# Sequence swaps in a minibinder against glutathione-dependent formaldehyde-activating enzyme

The target is the glutathione-dependent formaldehyde-activating enzyme from Gammaproteobacteria.

Target sequence: MKRTGGCQCGKVRYEVTGEPMQQVFCYCSDCQTRTGGDKWFGIWYHHDNFKFTGEVETKTFTRKGSSGHDVHQHYCPECGVTVCADITIGQFYTIAGPSFDDAESLEPKMAIFTASAPKWAVLPTTIPVFDTFPSNM

Starting minibinder sequence: GDKDLPPLSEEDARIVIFTNFQLYGIPVDPEIFAAAYKTIMKNKMNAKQAQRFMKKIMEALQKKLQQ

Predicted complex (target, then binder):
């Protein structure tokens, strides 16, 4: 029903309610830069099912998406860990899968923007893989 | 104001449609997805307009699936 998690130092905390909207490996260039790896493992929750619960507020780094809408990357001011990004166009948070207290119970259900993956990346073979983003196909 | 939001790009329109299917737990129907996409792009909907439009579609689908 509820899941909790937070940053590496424990000062930023969050709580989510219900099942995730999606569980995604994202290989876009922003996700690569953010993580220092080939992908971001994101767990999606609608704004209504997510809240920050800790006393330390995140700082944000804001960039624009393709329609000019904001993407707010939320990070801990103490340890620097990015816990989630607010994808304002879709009204959801993408939350770092490893930041959940019970991260072992989470697994990816699809992979997106794999056309941007570095050549050294090994793409998954057991879940749907999309060059950019799923559509009617 | 909010009325001054730009029309959605092709990519962002697909994001809005897809995430609404995910939010309601409704399997993506390719015909409905394509029709929604065409309507959003033809009418040059911004994010708020598209979210209201998709909510009506999703609620109608949810009701039909519960019959």
């Amino acid at each position: 029903m509820k899941r909790t998690g937070g940053c590496q130092c424990g000062k930023v905390r969050y709580e989510v309610t219900g099942e995730p909207m999606q569980q995604v490996f994202c290989y876009c260039s922003d996700c690569q830069t953010r993580t220092g790896g080939d992908k971001w493992f994101g767990i999606w929750y609608h704004h209504d099912n997510f809240k920050f619960t800790g006393e330390v507020e995140t700082k944000t780094f804001t960039r624009k998406g393709s329609s000019g809408h904001d993407v707010h990357q939320h990070y801990c001011p103490e340890c620097g860990v990015t816990v989630c990004a607010d994808i304002t166009i879709g009204q959801f948070y993408t939350i770092a899968g490893p930041s959940f207290d019970d991260a072992e119970s989470l697994e990816p259900k699809m992979a997106i923007f794999t056309a941007s993956a570095p050549k050294w990346a090994v793409l998954p073979t057991t879940i749907p893989v999309f060059d950019t983003f799923p559509s009617n196909m | 104001g909010d009325k001054d939001l730009p029309p959605l790009s092709e990519e962002d329109a697909r994001i809005v449609i897809f995430t609404n299917f995910q939010l309601y737990g409704i399997p993506v129907d390719p015909e409905i997805f394509a029709a929604a996409y065409k309507t959003i792009m033809k009418n040059k909907m911004n994010a708020k307009q598209a979210q209201r439009f998709m909510k009506k579609i999703m609620e109608a689908l949810q009701k039909k699936l519960q019959q």

Every structure and binding outcome described here is computed rather than measured.

## Step 1: S9D and Q51R

Is predicted binding to the target worse or better with the binder swaps S9D and Q51R?

Worse. In a binder loop, Ser9 hydrogen-bonds to target Ser66 and makes a backbone hydrogen bond to target Ser67; Asp9 keeps only the first. In helix 3, Arg51 preserves Gln51's bond to the backbone of target Ile89 and its contact with target Gln91, and also bonds to the backbone of target Thr88.

Elsewhere, binder Asp12 loses its bonds to target Ser66 and the Ser67 backbone, and binder Phe18 leaves target Met110. A new negative charge so near Asp12 may unsettle it, though either swap could be responsible. The starting design remains the parent sequence, on which the next swaps are made.

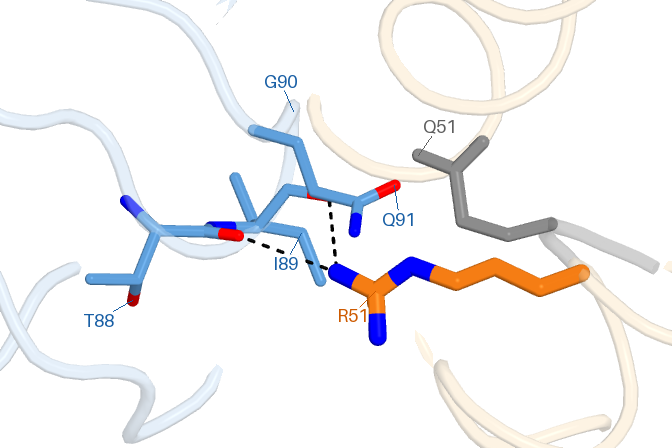
Q51R beside target Thr88, Ile89, Gly90 and Gln91, with the old side chain gray, the new one orange and the target residues blue. In every panel, a dashed line is a polar contact in that particular model; a bond that most other predictions lack is treated as absent in the text.

## Step 2: R14I and Q22K

Is any binding penalty expected from R14I and Q22K?

Yes, a large one. In the parent sequence, Arg14 of helix 1 rests against target Ser135, while Gln22 of the same helix touches target Met21 and hydrogen-bonds to the target's own Gln22. The variant cannot be placed reliably on the target, so its contacts are unknown. Isoleucine lacks arginine's reach, and lysine cannot accept a hydrogen bond as glutamine can; either difference might matter. Neither swap is kept.

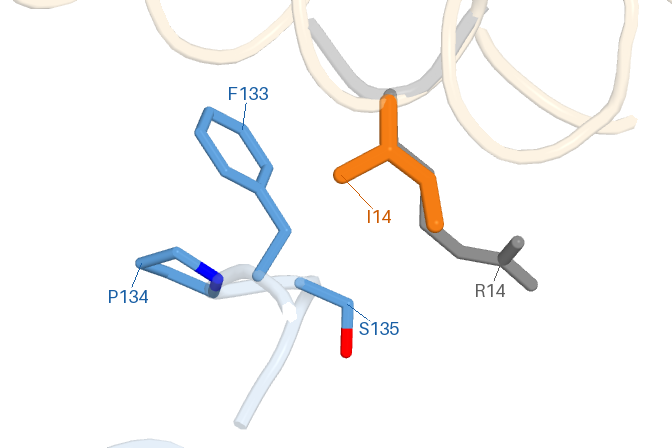
R14I, laid onto the pose of the parent sequence, near target Phe133, Pro134 and Ser135.

## Step 3: L8Y and V16M

Would L8Y and V16M help or hurt the modelled interaction?

Hurt, and badly. Binder Leu8, in a loop, and Val16, in helix 1, both press against target Ile89. No dependable binding arrangement emerges once they are replaced. Both new side chains are larger, so crowding around Ile89 is a plausible cause. The parent sequence stays as it is.

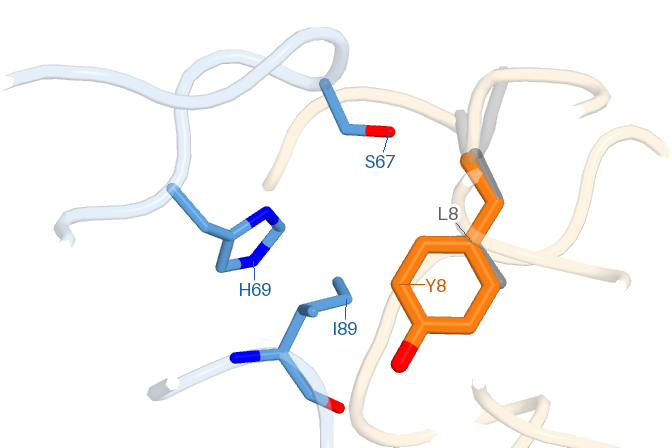
L8Y, superimposed on the pose of the parent sequence, with target Ser67, His69 and Ile89.

## Step 4: L5E and A34E

Would the variant with L5E and A34E be a stronger or a weaker candidate for binding?

Neither; it is predicted to be about equivalent. Binder Leu5, in a loop, and Ala34, in helix 2, have no lasting contact with the target. Glu5 only grazes target His69, and Glu34 stays unengaged. Binder Val28 picks up a contact with target Asn136, to no evident benefit. These peripheral positions seem to tolerate charge, but the swaps are not carried forward.

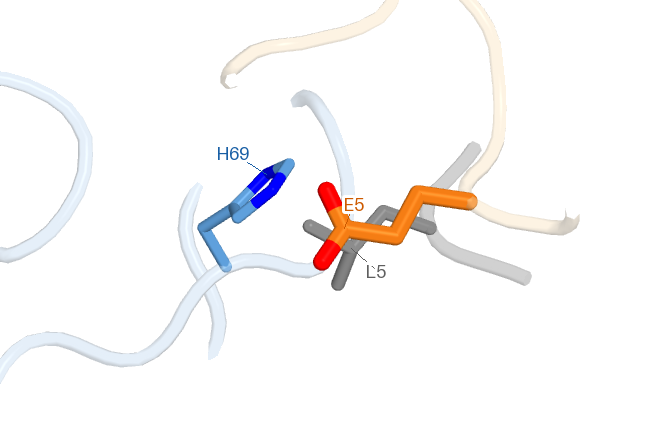
L5E shown with target His69.

## Step 5: I15F and Q51H

Consider I15F with Q51H. Does the pair raise, lower or preserve predicted binding?

It raises it. In helix 1, Ile15 touches only target Phe133, whereas Phe15 also reaches target Trp44, Ile89 and Phe92, a largely aromatic patch suited to a nonpolar ring. Binder His51 retains the hydrogen bond to the backbone of target Ile89 and the contact with Gln91, and now lies against Gly90 too.

Binder Glu11 gains contact with target Phe133, and binder Leu23 with target Met21. In exchange, binder Phe18 leaves Phe133, and the bonds from binder Ser9 to target Ser66 and from binder Asp12 to the target Ser67 backbone disappear. Broader packing probably outweighs these losses, although neither swap can take the credit alone. This variant becomes the parent sequence.

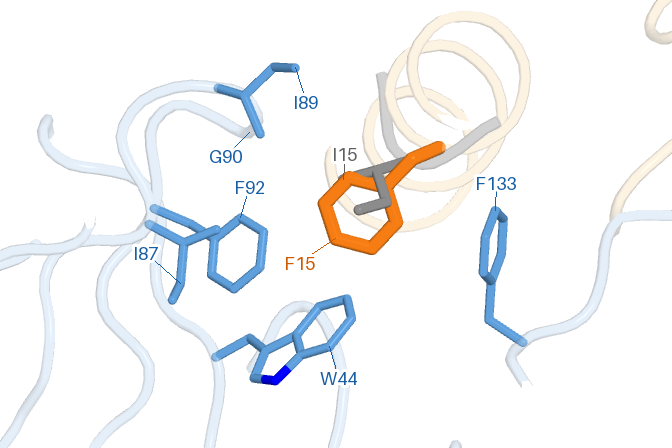
I15F among target Trp44, Ile87, Ile89, Gly90, Phe92 and Phe133.

## Step 6: E11I and F15Q

With E11I and F15Q, would the binder be expected to hold the target more firmly?

No, far less firmly. Binder Gln15 keeps the contact with target Phe133 but gives up Trp44, Ile89 and Phe92. Earlier in helix 1, Glu11 lies against Phe133, while its replacement merely brushes target Thr132. Binder Phe18 regains Phe133, but binder Arg14 loses it, and binder Leu23 parts from target Met21. A polar amide is probably a poor match for this hydrophobic patch. Both swaps are dropped.

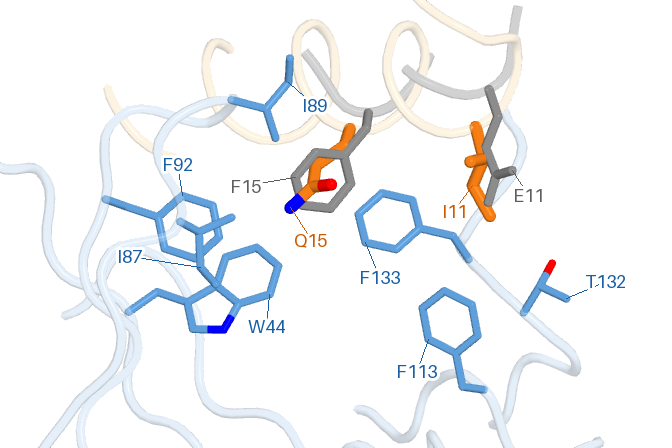
F15Q and E11I with target residues including Trp44, Ile89, Phe92, Thr132 and Phe133.

## Step 7: D12I and F15Q

Is computed binding worse or better with D12I and F15Q?

Much worse. In the parent sequence, Asp12 of helix 1 hydrogen-bonds to target Ser67 and touches target Ile89, while Phe15 covers the hydrophobic patch. The prediction yields no trustworthy complex for the variant. Isoleucine's side chain cannot make the hydrogen bond, and glutamine again brings polarity to a nonpolar site, so both may contribute. The parent sequence is unchanged.

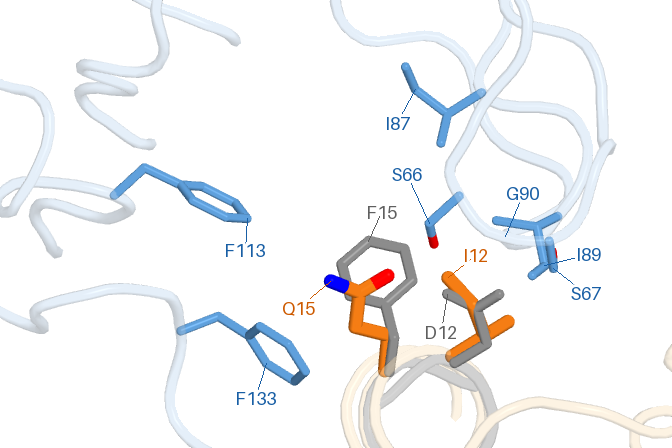
F15Q and D12I, laid onto the pose of the parent sequence, near target Ser66, Ser67, Ile89 and Phe133.

## Step 8: F15L and L23M

Is there any predicted binding penalty from F15L and L23M?

Yes, a penalty. Binder Leu15 reaches only target Phe133, losing the ring's contacts with Trp44, Ile89 and Phe92. Farther along helix 1, Met23 keeps Leu23's contact with target His46 but not with target Met21. Binder Glu11 and Arg14 also lose Phe133, while binder Phe18 regains it. Both replacements are hydrophobic, which suggests that shape matters as well. Neither is retained.

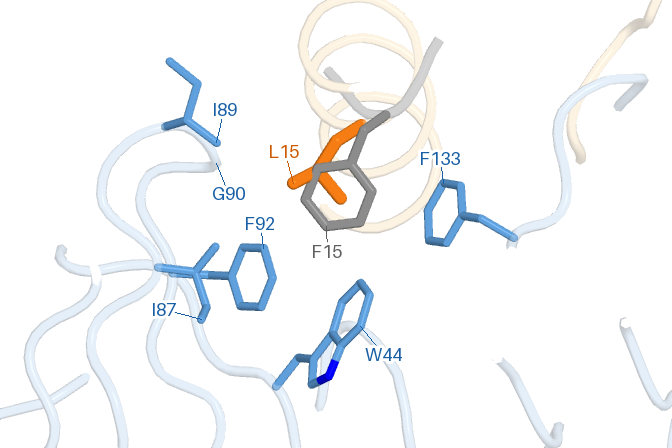
F15L with target Trp44, Ile87, Ile89, Gly90, Phe92 and Phe133.

## Step 9: F18S and H51S

Would F18S and H51S help or hurt the predicted interaction?

Hurt, by a wide margin. In helix 1, Phe18 nestles against target Trp44, Met110 and Pro134, while binder His51 engages the target from Ile89 to Gln91. With serines in both places, the binder's position becomes uncertain. Serine is probably too small to replace either ring's packing, though the two effects cannot be separated. The parent sequence stands.

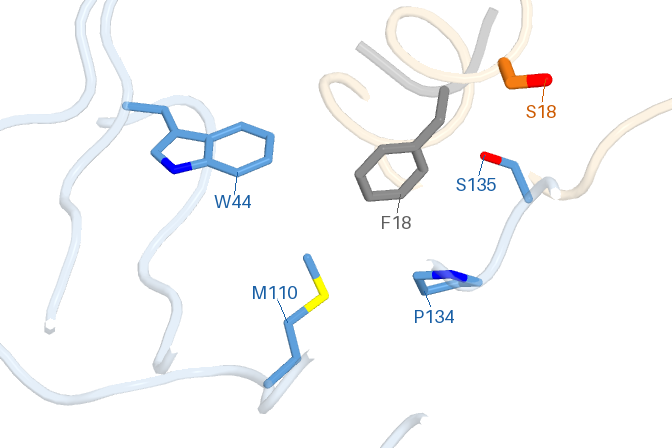
F18S beside target Trp44, Met110, Pro134 and Ser135.

## Step 10: L23Y and V28I

Would L23Y with V28I make a stronger or a weaker candidate for binding?

Neither; the modelled binding is about the same. Binder Tyr23 sits against target Met21 and His46, as leucine does. In the following loop, Ile28 meets target Met137, as valine does. Both sites appear to have room for a larger side chain without rewarding it. The parent sequence keeps Leu23 and Val28.

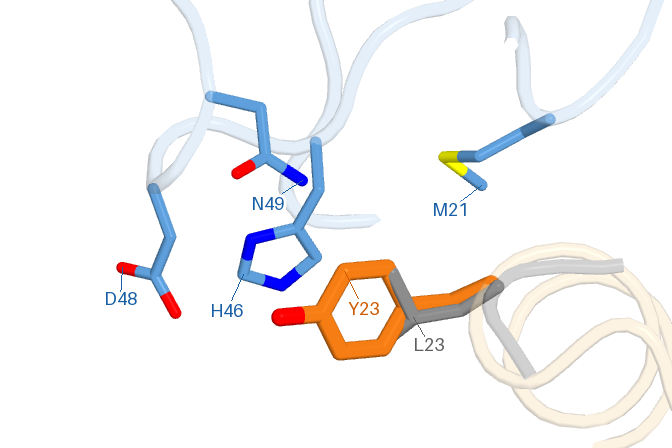
L23Y near target Met21, His46, Asp48 and Asn49.

## Step 11: D12H and Q22L

Consider D12H with Q22L. Is computed binding raised, lowered or preserved?

It is sharply lowered. Binder His12 still touches target Ser67 and Ile89 but lacks aspartate's hydrogen bond to Ser67. Binder Leu22 keeps target Met21 and adds Trp44, but cannot hydrogen-bond to target Gln22. Contacts from binder Arg14 to target Ser135 and from binder Pro30 to target Met137 also vanish. Packing apparently cannot replace one or both of these hydrogen bonds. The swaps are set aside.

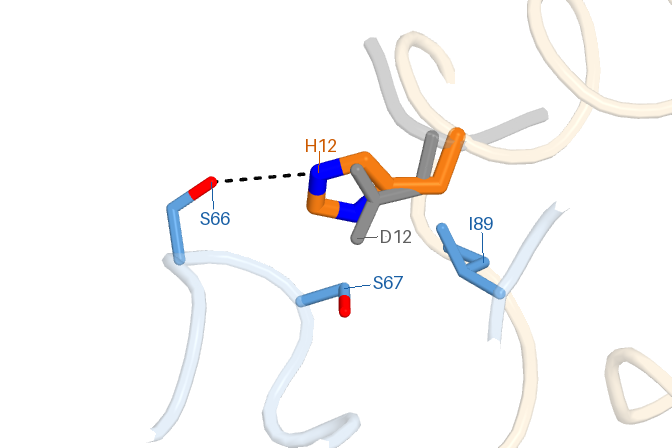
D12H with target Ser66, Ser67 and Ile89.

## Step 12: T19M and H51S

Given T19M and H51S, would the modelled binder grip the target more firmly?

No, much less firmly. In helix 1, Thr19 sits against target Phe92, and in helix 3, His51 bonds to the backbone of target Ile89. The variant gives no reliable structure from which to read new contacts. Methionine may be too long for the space beside Phe92, but H51S also accompanies the large drop in step 9 and could explain this one. Neither swap is adopted.

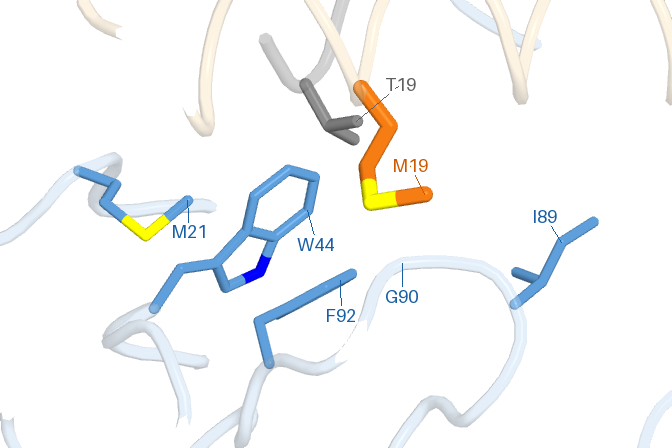
T19M among target Met21, Trp44, Ile89, Gly90 and Phe92.

## Step 13: F15I and T19A

Is predicted binding worse or better with F15I and T19A?

Better. Binder Ile15 touches target Ile89 and Phe133, giving up the ring's contacts with Trp44 and Phe92, while binder Ala19 meets Phe92 as threonine does. Binder Asp12 gains a hydrogen bond and packing with target His69, and binder Val16 settles against Ile89, although binder Glu11 and Arg14 lose Phe133.

The smaller side chains may let helix 1 seat more favorably. Position 15 is back to its starting residue, so it evidently need not be aromatic when Ala19 and His51 are present. This variant becomes the parent sequence.

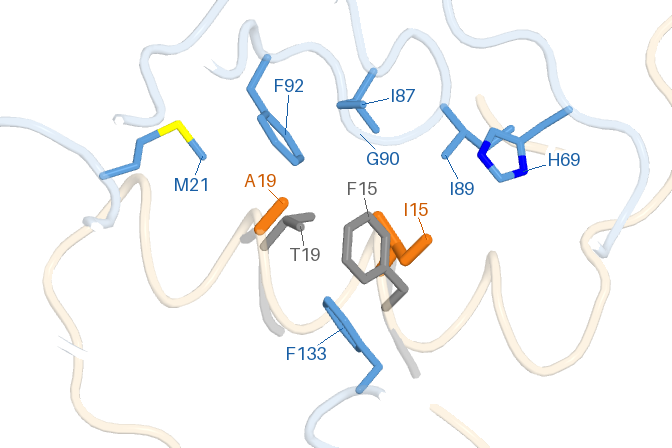
F15I and T19A with target residues including Met21, His69, Ile89, Phe92 and Phe133.

## Step 14: I15V and F18Q

Should a binding penalty be expected from I15V and F18Q?

Yes, a heavy one. In the parent sequence, Ile15 spans target Ile89 and Phe133, and Phe18 contacts target Trp44, Met110, Phe133, Pro134 and Met137. The variant finds no convincing position on the target. Shortening one side chain and making the other polar probably strips away central hydrophobic packing, consistent with step 9, which also removes Phe18. Both swaps are discarded.

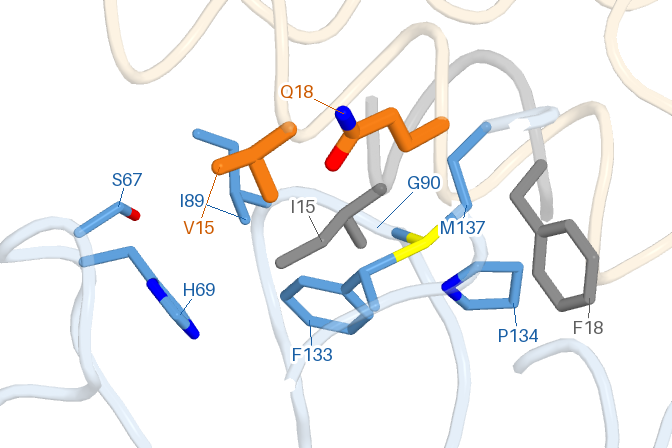
F18Q and I15V with target residues including Ile89, Phe133, Pro134 and Met137.

## Step 15: S9Q and A19V

Would S9Q and A19V help or hurt the computed interaction?

Hurt. Binder Ser9 only skims target Ser67, and Gln9 makes similarly faint contact with Ser66 and Ser67. Binder Val19 keeps alanine's contact with target Phe92 and adds Met21 and Gly90. However, binder Asp12 no longer packs against target His69, nor binder Val16 against target Ile89.

Both lost contacts are gains from step 13, which suggests that bulk at position 19 shifts the helix, though S9Q may contribute. The parent sequence keeps Ser9 and Ala19.

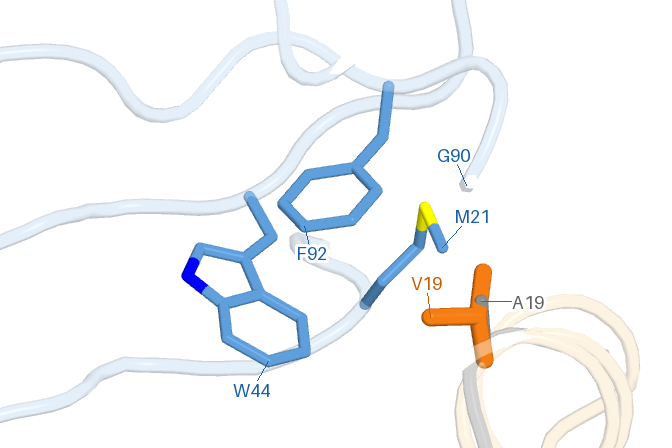
A19V beside target Met21, Trp44, Gly90 and Phe92.

## Step 16: D12Y and R14W

Would the variant with D12Y and R14W be a stronger or a weaker candidate for binding?

Far weaker, according to the prediction. Binder Asp12 hydrogen-bonds to target Ser67 and His69, and binder Arg14 leans on target Ser135. The variant's placement is too uncertain to assign contacts. Tyrosine probably cannot reproduce aspartate's compact polar network, and the rigid tryptophan may fit poorly too. Neither swap is carried forward.

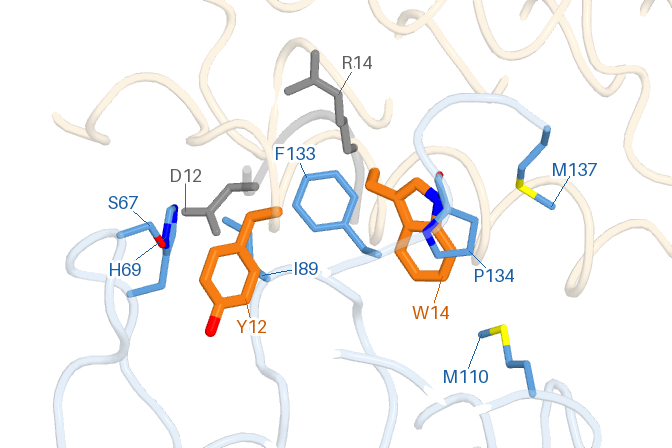
D12Y and R14W with target residues including Ser67, His69, Ile89, Phe133 and Pro134.

## What the target wants from a binder

The best design overall comes from step 13. It differs from the start only by T19A and Q51H, and its predicted binding is far better.

Final sequence: GDKDLPPLSEEDARIVIFANFQLYGIPVDPEIFAAAYKTIMKNKMNAKQAHRFMKKIMEALQKKLQQ

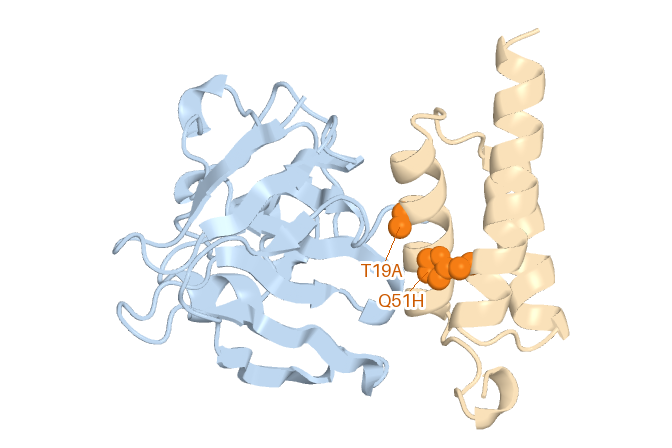
The whole final complex, with the target pale blue, the binder pale orange and the side chains that differ from the start as orange spheres.

The predictions favor a hydrophobic face on binder helix 1. Phe18 covers the target surface formed by Trp44, Met110, Phe133, Pro134 and Met137. Binder position 15 suits isoleucine or phenylalanine, depending on its neighbors, and joins binder Leu8 and Val16 around target Ile89. Position 19, facing target Phe92, appears to do best with a small residue such as alanine.

Around this core, the predictions favor hydrogen-bonding side chains: binder Asp12 for target Ser67 and His69, binder Gln22 for target Gln22, and binder His51 for the backbone of target Ile89. Binder positions 5, 23, 28 and 34 show some tolerance.

Because the swaps come in pairs, single-position preferences remain inferences. With that caution, the predictions argue against polar residues at binder positions 15 and 18, extra bulk at 19 or at 8 and 16 together, hydrophobic replacements for Arg14, serine at 51, and giving up the hydrogen bonds at 12 and 22.